# Mutating a minibinder against a DUF4884 protein

The target is a DUF4884 domain-containing protein from Flavobacteriaceae.

Target sequence: MKQIIILISICFLTSCSYRNEFGRDRVKFNIERIKPNTDETVYRIIDTSKIYYEISITDNFRKPVNFPGYKANYLKFYKNGRVAEFSDVDFEDENSFNPKKAKSYLYNYKKEKLIIQVYFKNPQCGQCFIKEKFNRISNDIFELENDGYISTYKAMEMPKSFLKFKPDW

Starting binder: SEQRELFDKLMDDLLKEAEEKGFKVNGYFIPPDSEPKLNPLVVIKIGEKYVEMDLNSILSEEKLEEIKKEVREKVKELQ

Co-folded model of the target and the binder:
Amino acid sequence: MKQIIILISICFLTSCSYRNEFGRDRVKFNIERIKPNTDETVYRIIDTSKIYYEISITDNFRKPVNFPGYKANYLKFYKNGRVAEFSDVDFEDENSFNPKKAKSYLYNYKKEKLIIQVYFKNPQCGQCFIKEKFNRISNDIFELENDGYISTYKAMEMPKSFLKFKPDW
Amino acid sequence: SEQRELFDKLMDDLLKEAEEKGFKVNGYFIPPDSEPKLNPLVVIKIGEKYVEMDLNSILSEEKLEEIKKEVREKVKELQ
Repeated sequence: MKQIIILISICFLTSCSYRNEFGRDRVKFNIERIKPNTDETVYRIIDTSKIYYEISITDNFRKPVNFPGYKANYLKFYKNGRVAEFSDVDFEDENSFNPKKAKSYLYNYKKEKLIIQVYFKNPQCGQCFIKEKFNRISNDIFELENDGYISTYKAMEMPKSFLKFKPDW
Repeated sequence: SEQRELFDKLMDDLLKEAEEKGFKVNGYFIPPDSEPKLNPLVVIKIGEKYVEMDLNSILSEEKLEEIKKEVREKVKELQ
């Protein structure tokens, strides 16, 4: 009883999340956070030297969806089980690929199943976590499936100078 | 758009043929104004073997039949 009350009090006295210097939400603590990947066999299906461009989004019946003003996202996988999502990039500016400016996701590969955990904050859930199912289509194309949508990503080359950044989560 | 409608028609035909002949096919329509610029794609898969087909960005009724013929050739190569 007293230990539970102390833990609840600590959470109320300390923020369980913070914002970094670019205003992006970051997790300090949450029991829903998955463990970052440590299984090196994942690199046979994802390439940490490339960026993945969102080429398609459909509903679960593979019909196109139209979100006015929607811009394609980019995913960058890091070797420490982190994946960054970039949504407003400029290929002439390497700093637009700085993961400190990106949404901070995690991935974990176990039993030949790759899960990506999306993270964001909103008033309804506070810290919000969504697990997306990875489906490999080819060596350079995969799908991420969540509740209601399928997003498709295709690998593309990055200039090596754009690969110098490290995630801050 | 007319290009999207032609692509959807192609995929309807390819999905029917895939079911009949026992291969898998996925198609991805990329808008022509995308950045980076990508042509529409078709991926054909049998087991763990696959081939990606990069389609021309301009589709027509005549090209749909050419694409279907190329798919059949790629299926033979994968088998």

None of these binders has been made or tested; all structures and binding effects are computed predictions.

## N26L+Y28M

On the binder's first strand, N26 grazes target R62, I137 and E143, while Y28 rests against target I55 and T152 and hydrogen-bonds to E143. Is N26L+Y28M a good or bad idea for binding?

A bad idea, by prediction: binding drops sharply, and no reliable complex emerges. Methionine lacks tyrosine's ring and hydroxyl, a plausible cause, though either mutation could be responsible.

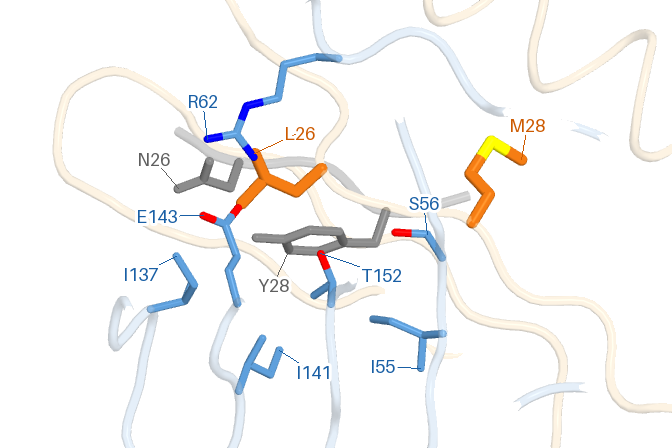
Y28M and N26L, with old side chains gray, new ones orange and target residues blue, including I55, R62, I137 and E143. These views use one predicted model apiece and draw its polar contacts as dashes; some don't hold up in repeat predictions, and the text doesn't count them.

## P36I+K45Y

Binder loop residue P36 lies against target Y53 and M156, and K45, on the binder's second strand, skims target R136 and I137. Does P36I+K45Y damage binding?

It does: predicted binding suffers badly, and the binder's placement becomes uncertain. Losing proline may loosen the loop, but the tyrosine's effect cannot be separated out.

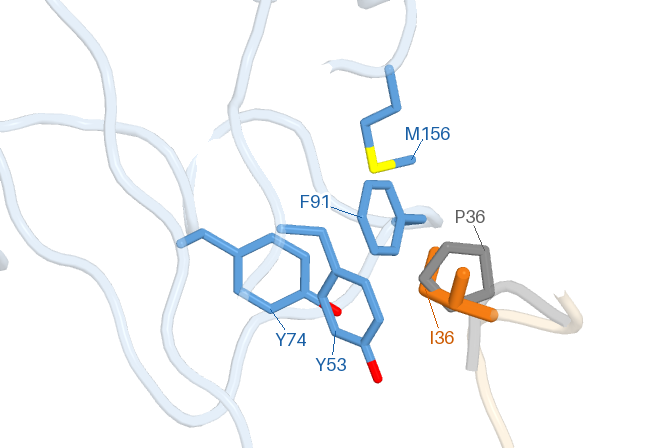
P36I beside target Y53, Y74, F91 and M156.

## P36W

Suppose the incumbent, still the starting design, acquires only P36W, replacing the proline that meets target Y53 and M156. Which way would binding move?

Far downward, the prediction says, with no dependable bound arrangement. This spot seems to suit proline's compact, backbone-restraining ring better than a bulky aromatic.

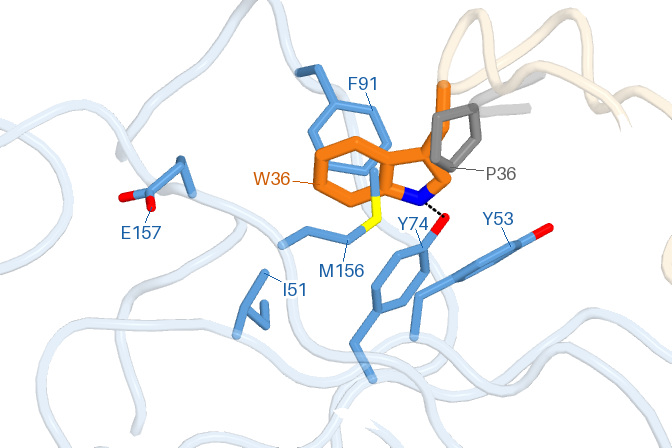
P36W among target Y53, Y74, F91 and M156.

## E35Q+E52L

Binder loop residue E35 brushes target Y53 and Y74. On the binder's third strand, E52 packs and hydrogen-bonds with target S138 and forms a salt bridge with K154, close to the like-charged D140. Is E35Q+E52L a good idea?

No, modelled binding falls steeply, leaving no trustworthy interface. Leucine can make neither polar interaction, which may contribute.

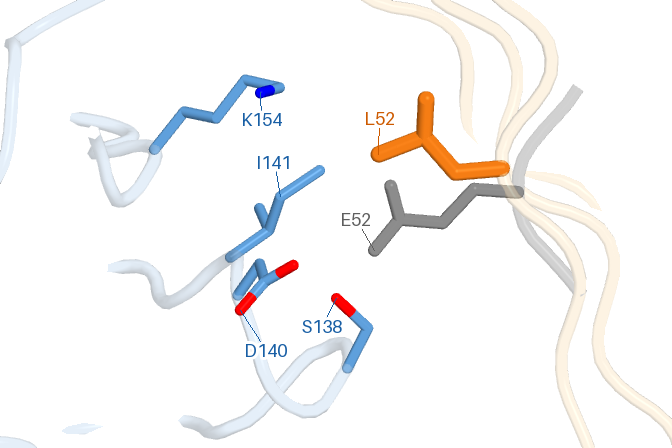
E52L near target S138, D140, I141 and K154.

## R4T+P36Q

R4, in the binder's first helix, leans on target P64, while binder P36 meets target Y53 and M156. Does R4T+P36Q harm binding?

Yes, severely in the prediction, and the binder finds no convincing position. This fits a preference for proline at 36, although the short threonine might also fail to reach target P64.

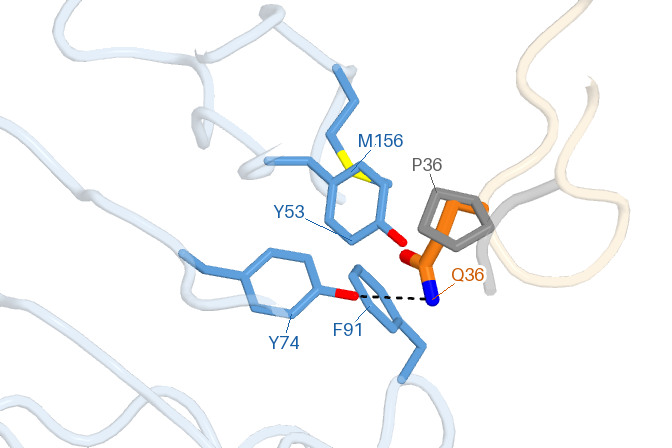
P36Q beside target Y53, Y74 and M156.

## Y50F

On the binder's third strand, Y50 lies against target S138 and N139, hydrogen-bonding to N139's side chain and backbone. If the incumbent acquires Y50F, where does binding go?

Probably nowhere: predicted binding stays about level, and the incumbent stands. Phenylalanine keeps the packing without the hydrogen bonds, suggesting that the hydroxyl adds little.

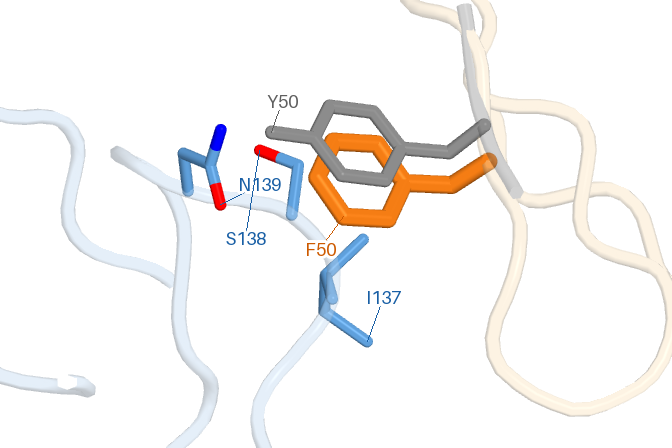
Y50F with target I137, S138 and N139.

## E35D+K45E

Binder E35 only just reaches target Y53 and Y74, and binder K45 is equally marginal at target R136 and I137. Is E35D+K45E a good or bad idea?

Bad, as computed: binding is much weaker, with no well-defined complex. A negative charge near target R136 might seem attractive, and the faint original contacts do not explain the loss.

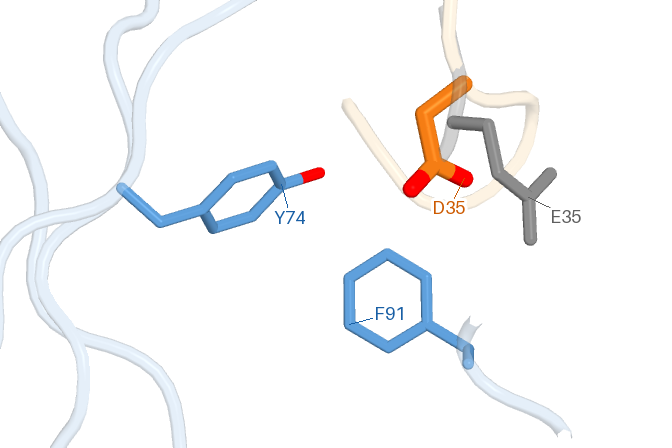
E35D near target Y74 and F91.

## N26Y

N26Y puts an aromatic ring on the binder's first strand, where asparagine scarcely meets target R62, I137 and E143. Does it damage binding?

It doesn't; predicted binding improves, and this candidate becomes the incumbent. Y26 packs against target R62 and I137, while binder K45 gains hydrogen bonds to the backbone of target R136 and I137. The larger side chain probably fills space that asparagine leaves open.

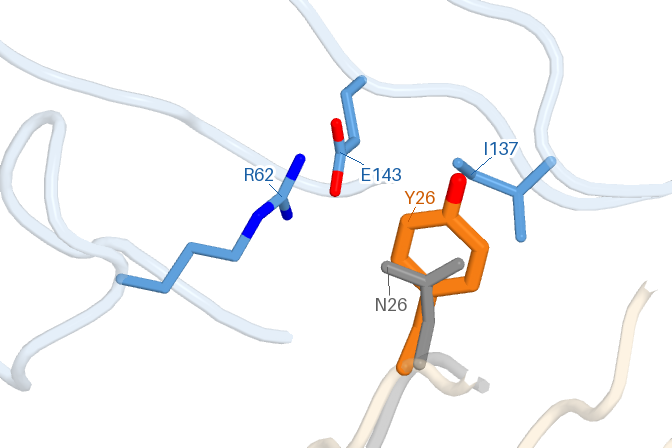
N26Y beside target R62, I137 and E143.

## Y28L+Y50F

Binder Y28 contacts target I55 and T152 and hydrogen-bonds to E143; binder Y50 contacts target S138 and bonds to N139. Which way would Y28L+Y50F move binding?

Steeply downward, by prediction, with no credible placement. Since Y50F alone is neutral in the starting design, suspicion falls on Y28L. Like methionine, leucine is hydrophobic but offers no ring and no hydrogen bond for target E143.

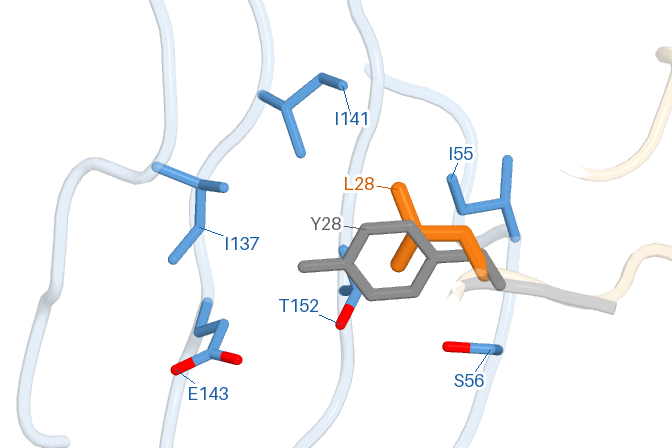
Y28L among target I55, I141, E143 and T152.

## I30V+L38T

In the incumbent's loop, I30 lightly touches target I55, and L38 sits against target Y53. Is I30V+L38T a good or bad idea?

A good idea: predicted affinity rises, and both mutations carry forward. V30 packs against target I55, and T38 both contacts and hydrogen-bonds to target Y53, although binder E52 loses its salt bridge to target K154. Giving the tyrosine a polar partner may help, but neither mutation is tested alone.

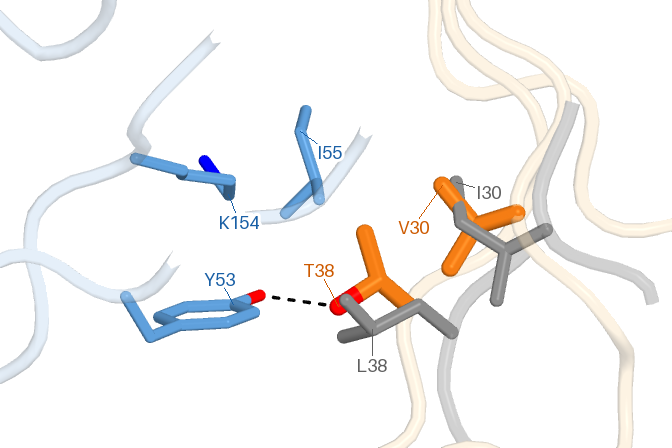
L38T and I30V with target Y53, I55 and K154.

## K45M+E52D

Binder K45 now bonds to the backbone of target R136 and I137. Binder E52 packs and hydrogen-bonds with target S138, near D140. Does K45M+E52D hurt binding?

It does, heavily, in the model. M45 merely grazes target I137, and D52 retains only the hydrogen bond to target S138. A likely cost is the loss of lysine's amino group, which can donate hydrogen bonds to backbone carbonyls.

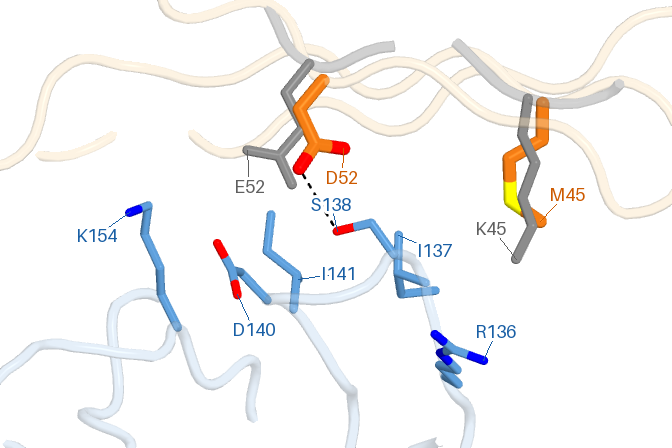
E52D and K45M with target R136, I137, S138 and D140.

## Y50S+E52D

Binder Y50 covers target S138 and N139 and hydrogen-bonds to the latter, while binder E52 packs and bonds with S138. If Y50S+E52D shortens both, which way does binding move?

Upward, by prediction, making this the new incumbent. S50 still contacts target S138, and D52 hydrogen-bonds to it while remaining near target D140. Binder Y26 loses its packing with target R62, and binder K45 its bond to target I137. These mostly reduced contacts do not explain the gain.

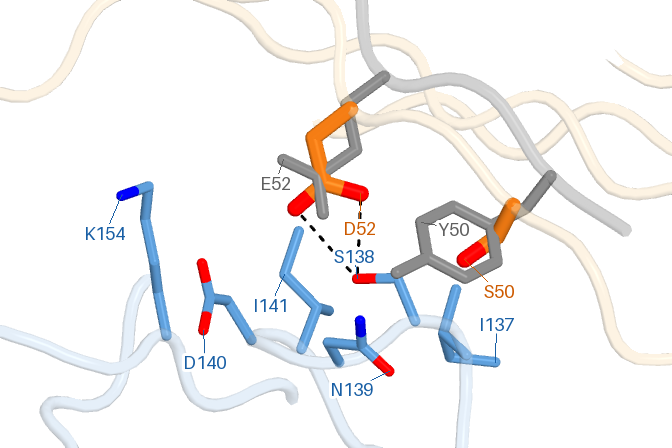
E52D and Y50S beside target S138, N139, D140 and K154.

## V30M

In this incumbent, loop residue V30 makes only glancing contact with target I55. Is V30M a good or bad idea?

A bad one, as modelled; binding drops. M30 reaches target I55, S56 and Y70, and binder Y28 gains contact with S56. However, binder T38 loses its bond to target Y53, and binder L41 its packing with target K154. The longer side chain may shift the loop at its neighbours' expense.

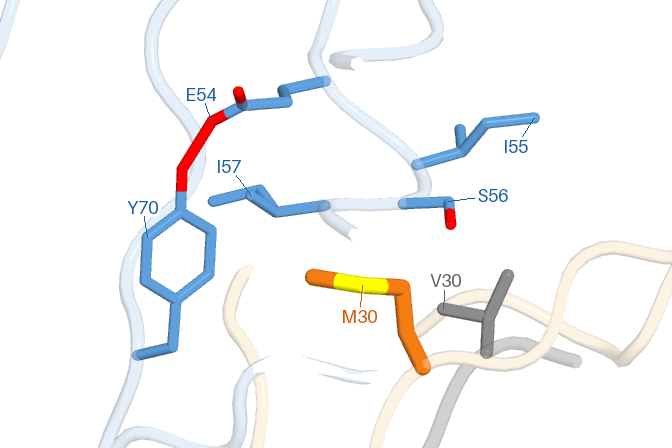
V30M near target I55, S56 and Y70.

## K45M+D52E

Binder K45 hydrogen-bonds to the backbone of target R136, and binder D52 to target S138. Does K45M+D52E damage binding?

It does; predicted binding weakens. M45 trades its hydrogen bond for packing against target I137. E52 adds packing with target S138 and I141 and a salt bridge to K154, while binder Y28 loses contact with I141. The gains apparently fail to repay those losses.

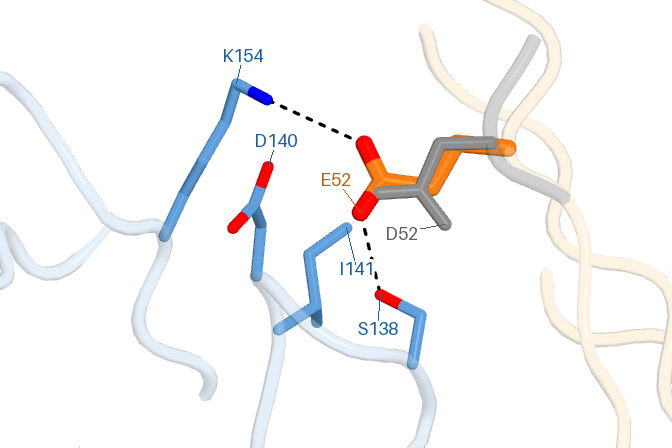
D52E with target S138, D140, I141 and K154.

## E35M+T38I

In the binder's loop, E35 shares a backbone-to-backbone hydrogen bond with target A72, and T38 hydrogen-bonds to target Y53. Where would E35M+T38I take binding?

A long way down, according to the prediction. The M35 backbone bonds to target Y53 instead of A72, and I38 packs against Y53 without a hydrogen bond. The loop may depend on its polar anchors, though each mutation's share is unknown.

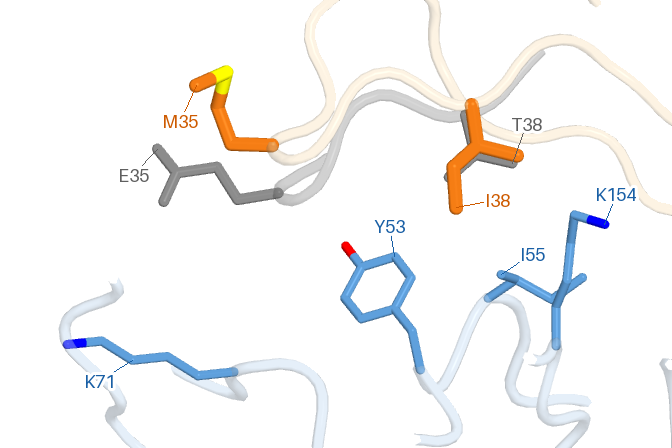
T38I and E35M near target Y53, I55 and K71.

## V30I+K45R

Binder V30 skims target I55, and binder K45 bonds to the backbone of target R136. Is V30I+K45R a good or bad idea?

Neither, really: predicted binding holds steady, and the incumbent stays. I30 packs against target I55, and R45 bonds to the backbone of target R136 and I137. Both mutations preserve the side chain's character, which probably explains the tolerance.

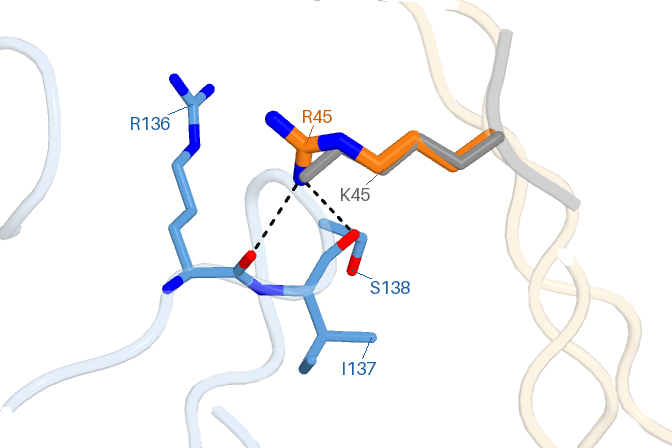
K45R beside target R136, I137 and S138.

## Y26I+D52E

Binder Y26 rests on target I137, and binder D52 bonds to target S138 near D140. Does Y26I+D52E impair binding?

Yes, computed binding suffers greatly. I26 still contacts target I137, and E52 again adds packing and the salt bridge to target K154. Binder P36 gains target M156, but binder Y28 loses target I141, and the hydrogen bonds to the backbone of target A72 and R136 disappear. Either mutation may be shifting the whole interface.

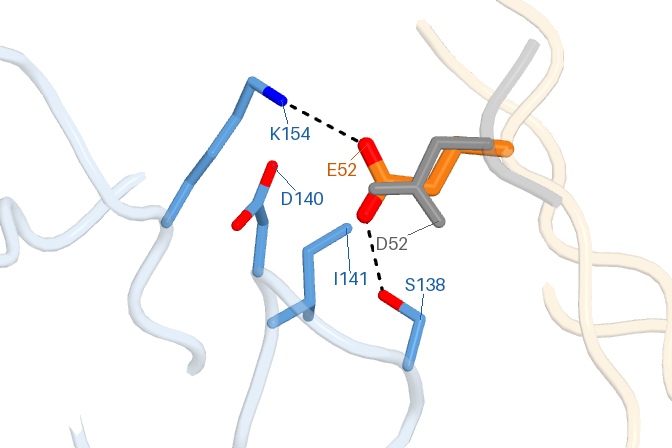
D52E among target S138, D140, I141 and K154.

## The best design and what the target favors

The best design carries N26Y+I30V+L38T+Y50S+E52D. It is predicted to bind far better than the starting design, with a confidently modelled interface.

Final binder: SEQRELFDKLMDDLLKEAEEKGFKVYGYFVPPDSEPKTNPLVVIKIGEKSVDMDLNSILSEEKLEEIKKEVREKVKELQ

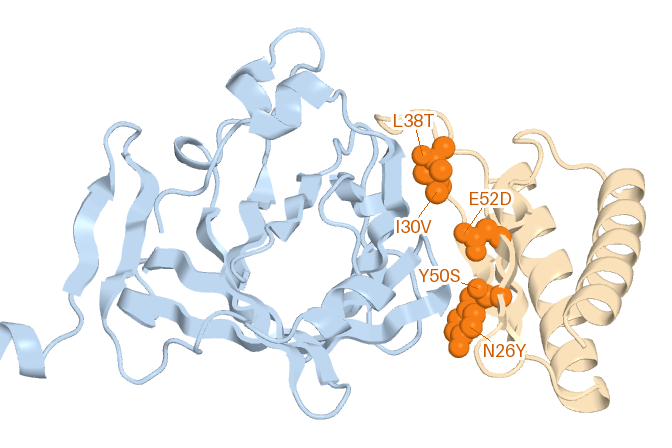
The final complex, with the target pale blue, the binder pale orange and side chains that differ from the start as orange spheres.

The predictions favor tyrosines on the binder's first strand: Y26 against target I137, and Y28 against target I55, I141 and T152 with a hydrogen bond to E143. Binder R4, L41 and V43 add packing with target P64, K154 and I137, respectively.

In the binder's loop, they favor valine or isoleucine at 30, glutamate at 35 with its backbone bonded to target A72, proline at 36 against target Y53 and Y74, and threonine at 38 bonded to Y53. On the later strands, they favor lysine or arginine at 45 to meet the backbone of target R136, and the short, polar pair of S50 and D52 at target S138.

The clearest mutations to avoid are P36W and V30M, each predicted to weaken binding on its own. Evidence from paired mutations also argues against aliphatic replacements at binder positions 26 and 28, replacing E35, removing the positive charge at 45, and making T38 or the acid at 52 hydrophobic. Extra packing or a salt bridge to target K154 does not guarantee better predicted binding when other contacts give way.